# Design review: a nanobody against a YsxB-like protein

The target is a YsxB-like protein, and the sequence used here may be one domain of it. The site spans a helix, a strand near the C-terminus and the adjoining loops. All structures and changes in binding described here come from computation, with none measured in an experiment.

Target sequence: MIEATLTENTLDVKGHAGYDKPGKDIVCAAVSILIFTFCEVNKDRLEIETYNADEIAVRFEETVDTSYIKTGFSFMINEYPNNVKFSMSTE

Starting nanobody (VHH): QVQLVESVGGLVQPGDSLRLSCAASGPDFDYLDMAWFRQVPGKEREFVSHIAPKGRTNYADSVEGRFTISRDSAKRTVYLQMNTLAPEDTAAYYCAARVTLDNDYDNPEKYDSWGQGTLVTVSS

Computed backbone of the complex, before any changes:
Amino acid sequence: MIEATLTENTLDVKGHAGYDKPGKDIVCAAVSILIFTFCEVNKDRLEIETYNADEIAVRFEETVDTSYIKTGFSFMINEYPNNVKFSMSTE
Amino acid sequence: QVQLVESVGGLVQPGDSLRLSCAASGPDFDYLDMAWFRQVPGKEREFVSHIAPKGRTNYADSVEGRFTISRDSAKRTVYLQMNTLAPEDTAAYYCAARVTLDNDYDNPEKYDSWGQGTLVTVSS
Repeated sequence: MIEATLTENTLDVKGHAGYDKPGKDIVCAAVSILIFTFCEVNKDRLEIETYNADEIAVRFEETVDTSYIKTGFSFMINEYPNNVKFSMSTE
Repeated sequence: QVQLVESVGGLVQPGDSLRLSCAASGPDFDYLDMAWFRQVPGKEREFVSHIAPKGRTNYADSVEGRFTISRDSAKRTVYLQMNTLAPEDTAAYYCAARVTLDNDYDNPEKYDSWGQGTLVTVSS
């Protein structure tokens, strides 16, 4: 399962979707492009804190618009509810 | 935190229909899981129906085919259309919302915000 947690200024994405084999997993691929695009578009206001095979964690300025991430994960949950979990800050 | 207000319920006859609404105020309506639960005094809160941000729905077996959940982004409102009501549907109905999106949609402990509840009575 992919577990993503979004706060006002952080995004942490862990795990693997387990939808298909590594290299063929369309759910992992879709989440990856969502995250890479978010990071590239916002690179001047964003810092990658962790990046390895199992986790991507980034910190960004509160001025970064996160509606892109929220919308993208909403679609992923709607189509792949057994493979993706998404949590927003409730503060 | 989102605030939830259910419509007034009612007293109806078996076979009648009733539509409940749940108005949400606060941020991020388009990104919330929304659900209806119901409770009879002395029993556990029972899952009724769930709707995900992009429209995926789930129903308890006891209401599937009779109840329909929907959401309206413009009005920031969730609806429960209840058809073919029976005495066993008598309960307090609660609207609930959560910011965690996973497939554990029928667990009341996963919900962050709750309405005050509205009574639906189906006479026997």

Residues are numbered sequentially along each chain, not by an antibody scheme. At the start, the binder's CDR1 meets the target helix around Lys70, and CDR2 meets it from Ser74 to Asn78. CDR3 runs along the target strand from Lys85 to Met88 and reaches the loop at Pro81 and Asn82. Each mutant is built on and compared with the template, meaning the best design so far.

## 1. Leucine 32 to tyrosine, lysine 54 to aspartate

This mutant ranks far worse than the starting design and has no reliable bound model. In the template, binder Leu32 only grazes target Met88, while Lys54 lies against the target helix at Ser74, Phe75 and Asn78. A short, acidic side chain may be unable to cover that patch, but the two mutations are not separated here.

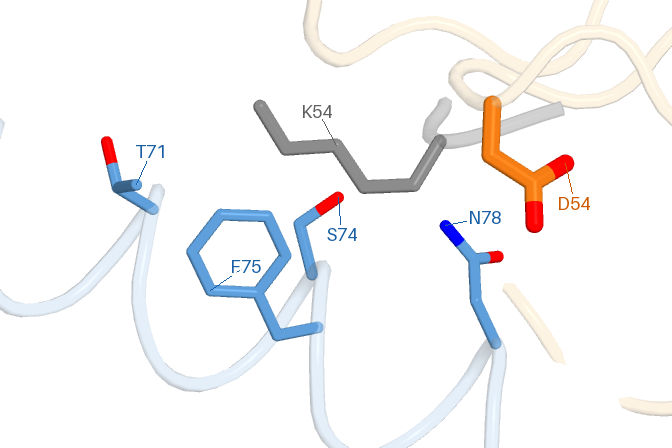
Lysine 54 to aspartate, with the old side chain in gray, the new one in orange and target Thr71, Ser74, Phe75 and Asn78 in blue. Only one of the repeated predictions is pictured each time, with dashes for its possible hydrogen bonds; the text follows the consensus of the predictions, so the two can differ.

## 2. Aspartate 28 to serine, arginine 56 to leucine

The pair is expected to reduce affinity sharply, and the binder cannot be placed with confidence. In the template, Asp28 forms a salt bridge with target Lys70, and Arg56 hydrogen-bonds with target Asn78 and rests on Pro81. Serine lacks the charge and leucine the side-chain donors for those bonds, so either loss could matter.

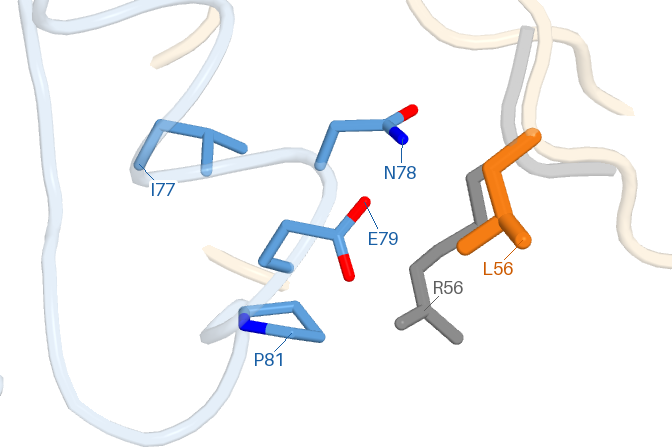
Arginine 56 to leucine, overlaid on the template's pose, with target Ile77, Asn78, Glu79 and Pro81.

## 3. Aspartate 102 to glutamine

The glutamine mutant is predicted to bind more weakly. This CDR3 position still touches target Lys85, but a neutral hydrogen bond replaces the salt bridge. The lysine appears to prefer a partner with a full negative charge.

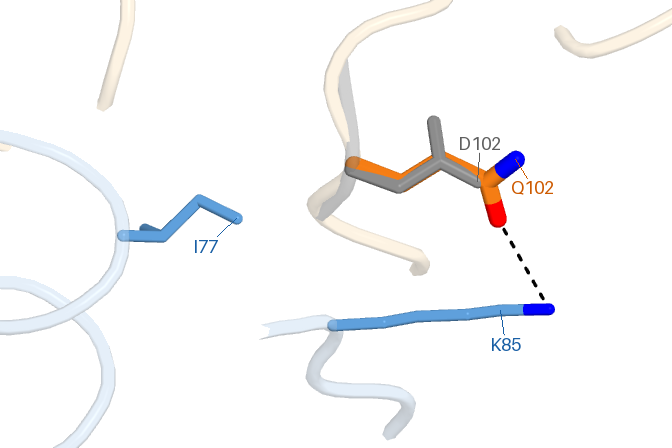
Aspartate 102 to glutamine, beside target Ile77 and Lys85.

## 4. Valine 99 to threonine

With threonine, the binder is predicted to bind more tightly, and this mutant becomes the template. Position 99 keeps its main-chain hydrogen bond and packing with target Met88, while contact with target Thr90 drops away. The contacts do not explain the gain. Threonine has valine's shape with a hydroxyl in place of a methyl, which may suit the polar edge of a strand.

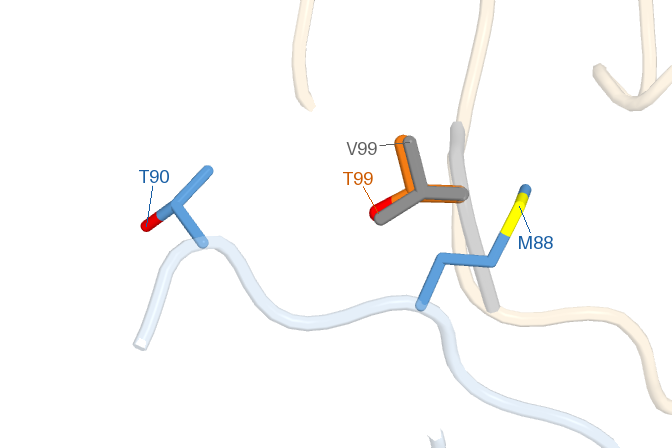
Valine 99 to threonine, with target Met88 and Thr90.

## 5. Alanine 52 to glutamine, proline 53 to tyrosine

Together these mutations rank far worse. Binder position 52 stays at the fringe of the interface. Where Pro53 only brushed target Ser74, tyrosine lies on Ser74 and Phe75, and its backbone bonds to target Asn78. However, binder Lys54 loses its packing on Ser74 and Asn78, and Gly55 loses its backbone bond to Asn78. The new contacts seem to come at the expense of CDR2's existing fit.

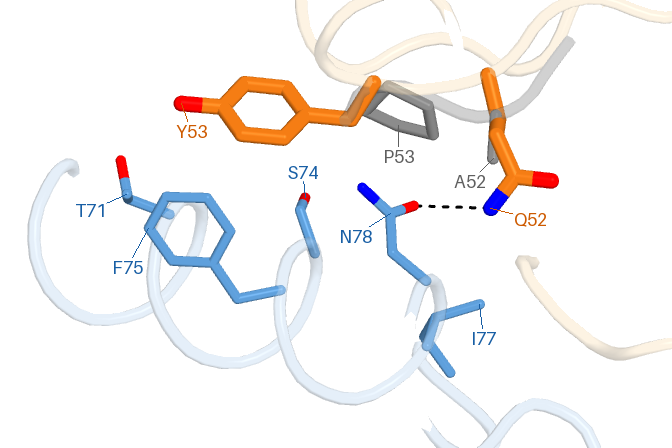
Proline 53 to tyrosine and alanine 52 to glutamine, with target Thr71, Ser74, Phe75, Ile77 and Asn78.

## 6. Threonine 99 to isoleucine

Isoleucine is expected to reduce affinity. The main-chain bond and packing with target Met88 both persist, so the contacts offer no explanation. Isoleucine branches as threonine does, which points to its extra bulk or missing hydroxyl as the likely cost.

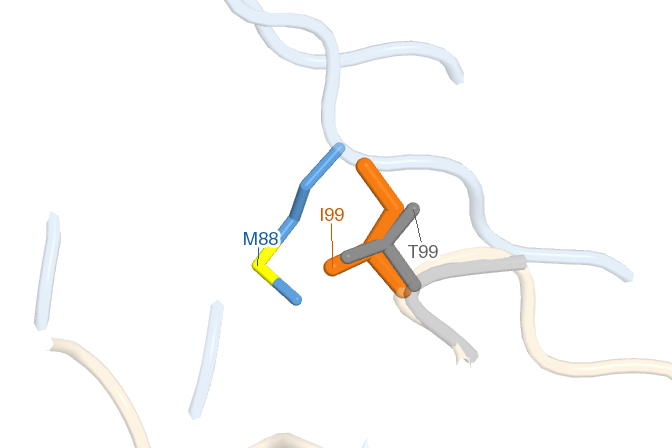
Threonine 99 to isoleucine, next to target Met88.

## 7. Leucine 101 to aspartate

This mutant is predicted to bind far more weakly, and no dependable complex emerges. In the template, Leu101 sits against target Ile77 and Phe86 and pairs its backbone with that of Phe86. Aspartate would bring a charge into this hydrophobic patch between helix and strand, where shedding its water is probably costly.

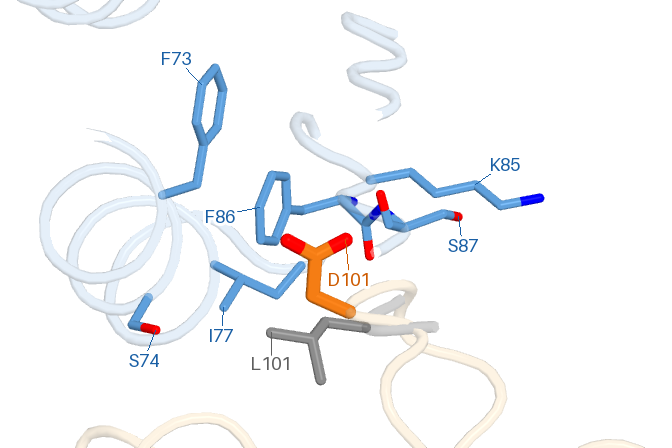
Leucine 101 to aspartate, overlaid on the template's pose, with target Phe73, Ser74, Ile77, Lys85, Phe86 and Ser87.

## 8. Lysine 54 to asparagine

Asparagine ranks far worse and leaves the binding pose uncertain. This mutation isolates the binder residue that covers target Ser74, Phe75 and Asn78. None of those is acidic, so lysine's value may lie in its long hydrocarbon stem. Shortening it could also account for mutant 1.

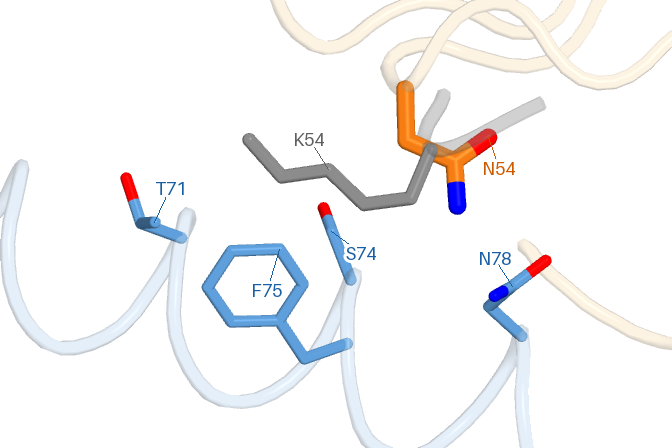
Lysine 54 to asparagine, with target Thr71, Ser74, Phe75 and Asn78.

## 9. Threonine 99 to leucine

With leucine, the binder is predicted to bind more weakly. Again the backbone bond and packing with target Met88 survive. Valine, isoleucine and leucine all trail threonine, suggesting that a purely hydrophobic side chain is less suitable here, even beside a methionine.

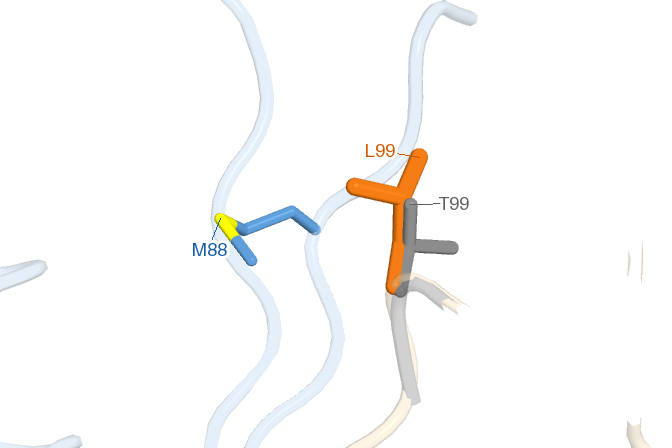
Threonine 99 to leucine, beside target Met88.

## 10. Threonine 99 to serine, asparagine 103 to aspartate

The double mutant ranks worse. Binder Ser99 keeps the contacts with target Met88 and adds a side-chain hydrogen bond to its backbone. Binder Asn103 rested on target Pro81 and hydrogen-bonded to Asn82, whereas aspartate hardly reaches either. The looser hold on that loop is a plausible cause, though serine may contribute.

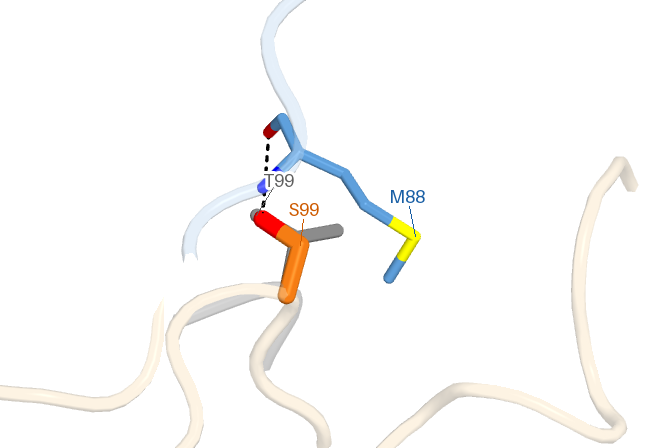
Threonine 99 to serine, with target Met88.

## 11. Leucine 101 to tyrosine, asparagine 103 to phenylalanine

These mutations are expected to reduce affinity greatly, and they give no trustworthy pose. Tyrosine may be too large for leucine's place against target Ile77 and Phe86, and phenylalanine's side chain cannot hydrogen-bond to target Asn82. Either could be responsible.

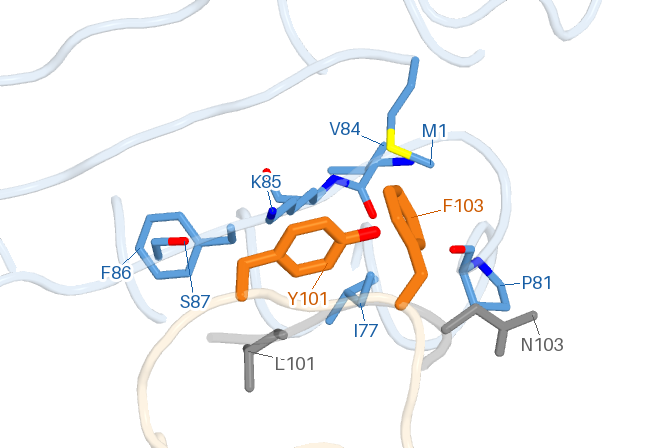
Leucine 101 to tyrosine and asparagine 103 to phenylalanine, overlaid on the template's pose, with target residues including Ile77, Pro81, Val84 and Phe86.

## 12. Tyrosine 31 to leucine, leucine 101 to glutamine

This combination ranks worse. Binder Leu31 retains target Lys70 and Met88 but gives up Thr71. Binder Gln101 keeps its contact with target Ile77 and its backbone bond to Phe86, but trades packing on Phe86 for packing and a hydrogen bond at Ser74.

Elsewhere, binder Asp28 loses its salt bridge to target Lys70, and Thr99 its main-chain bond to target Met88. Binder Lys110 also no longer sits near the like charge of target Lys85, but any relief is apparently outweighed. Neither mutation can be blamed alone.

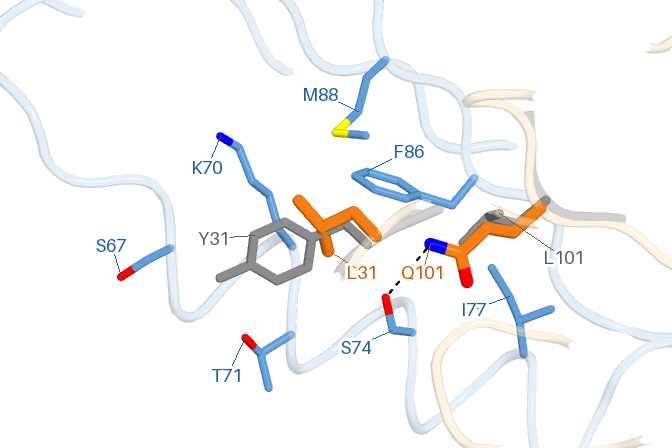
Leucine 101 to glutamine and tyrosine 31 to leucine, with target residues including Lys70, Thr71, Ser74, Ile77, Phe86 and Met88.

## 13. Alanine 52 to leucine, lysine 110 to glutamate

The mutant is predicted to bind far more tightly and becomes the template, carrying Thr99 with it. Binder Leu52 only skims target Ile77 and Asn78, much as alanine skimmed Asn78. Binder Lys110 stood close to target Lys85, whereas glutamate makes no lasting target contact. Binder Pro27 also gains contact with target Glu91. Removing charge repulsion is a reasonable explanation, but neither mutation is tested alone.

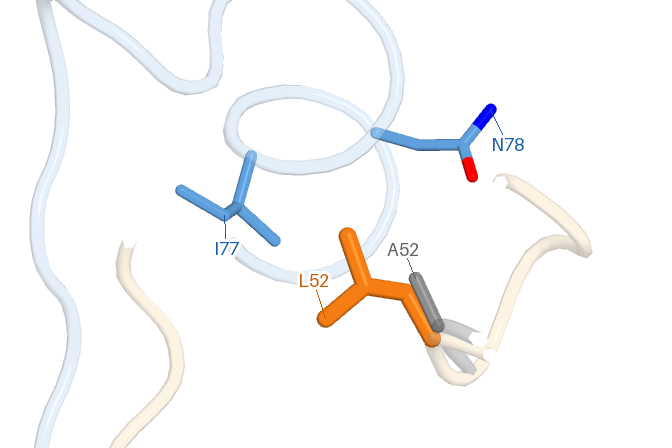
Alanine 52 to leucine, with target Ile77 and Asn78.

## 14. Leucine 32 to tyrosine, proline 53 to phenylalanine

Against the new template, this pair ranks worse. Binder position 32 loses its faint contact with target Met88 and Thr90. Binder Phe53 extends from target Ser74 onto Thr71 and Phe75, with a backbone bond to Asn78, and CDR1 gains contacts with target Lys70 and Thr71.

Yet binder Lys54 again comes off Ser74 and Asn78, and Gly55 loses its bond to Asn78. The resemblance to mutant 5 suggests that an aromatic ring at 53 displaces its neighbors, although both mutants carry a second change.

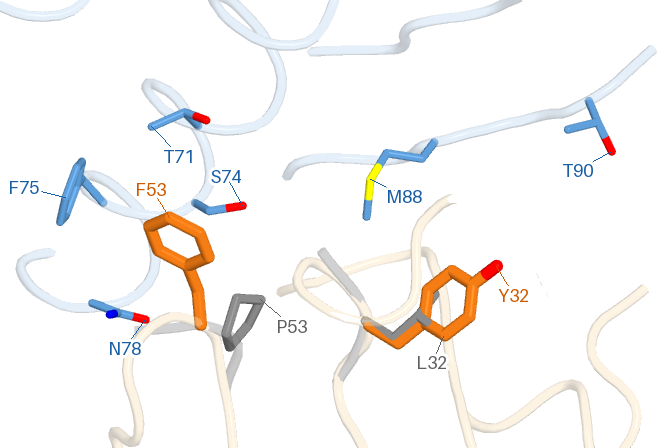
Proline 53 to phenylalanine and leucine 32 to tyrosine, with target Thr71, Ser74, Phe75, Asn78, Met88 and Thr90.

## 15. Lysine 54 to asparagine

On this template too, asparagine is expected to reduce affinity severely. It scarcely reaches target Ser74, Phe75 and Asn78, supporting the idea that length matters. Binder Gly55 loses its bond to Asn78, and binder Pro27 and Thr99 part from target Glu91 and Thr90, respectively.

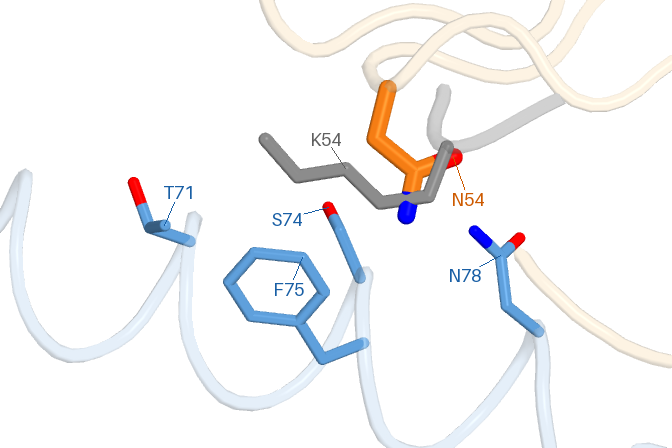
Lysine 54 to asparagine, beside target Thr71, Ser74, Phe75 and Asn78.

## 16. Lysine 54 to phenylalanine, threonine 99 to serine

This mutant is predicted to bind more weakly. Binder Phe54 covers target Ser74 and Phe75 but touches Thr71 instead of Asn78, and the backbone bond to Asn78 passes from binder Gly55 to Pro53. Binder Ser99 keeps its bonds to target Met88 but loses the Thr90 contact that threonine makes in this template. Binder Pro27 also leaves target Glu91. A ring may replace only part of lysine's packing, though serine could share the cost.

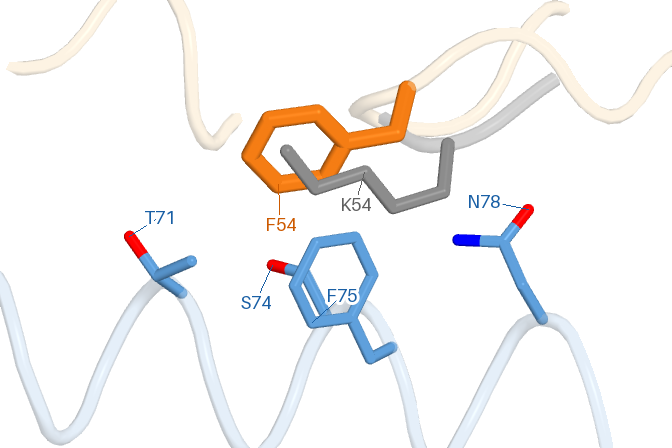
Lysine 54 to phenylalanine, with target Thr71, Ser74, Phe75 and Asn78.

## 17. Glycine 55 to glutamine

Glutamine ranks about level with the template and is not carried forward. The backbone bond to target Asn78 gives way to a glancing contact, and binder Pro27 and Thr99 lose target Glu91 and Thr90. These contacts therefore seem dispensable, which points to Lys54's own packing as the more important loss in mutant 15.

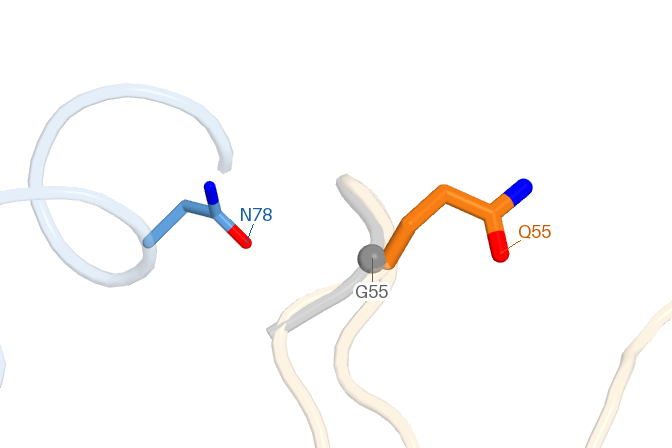
Glycine 55 to glutamine, next to target Asn78.

## The resulting design

Mutant 13 is the best overall, combining valine 99 to threonine, alanine 52 to leucine and lysine 110 to glutamate. It ranks far better than the start, and its interface is modelled with confidence.

Final sequence: QVQLVESVGGLVQPGDSLRLSCAASGPDFDYLDMAWFRQVPGKEREFVSHILPKGRTNYADSVEGRFTISRDSAKRTVYLQMNTLAPEDTAAYYCAARTTLDNDYDNPEEYDSWGQGTLVTVSS

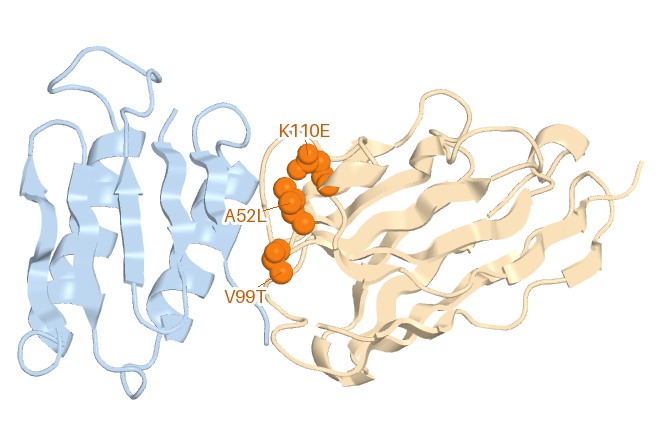
The final complex, with the target in pale blue, the binder in pale orange and side chains that differ from the start as orange spheres.

## What this target wants from a binder

Along the target helix, the predictions favor a long side chain at binder position 54, lying across Ser74, Phe75 and Asn78, with lysine the best of those tried. They also favor keeping binder Asp28 and Tyr31 at target Lys70, Pro53 at target Ser74, and Arg56 at target Asn78 and Pro81, although that evidence comes from double mutants.

Along the target strand, they favor CDR3 backbone pairing with Phe86 and Met88. The preferred binder side chains are a small, polar threonine at 99, a hydrophobic leucine at 101 and a negative aspartate at 102, facing target Lys85. Less certainly, a neutral amide at binder position 103 suits target Pro81 and Asn82. Binder Leu52 and Glu110 are best kept together.

The predictions disfavor short polar residues at binder position 54, an acid at 101, larger hydrophobic residues at 99 and, probably, aromatic rings at 53 or positive charge near target Lys85. Added contacts are no sure gain when they displace the packing already on the helix.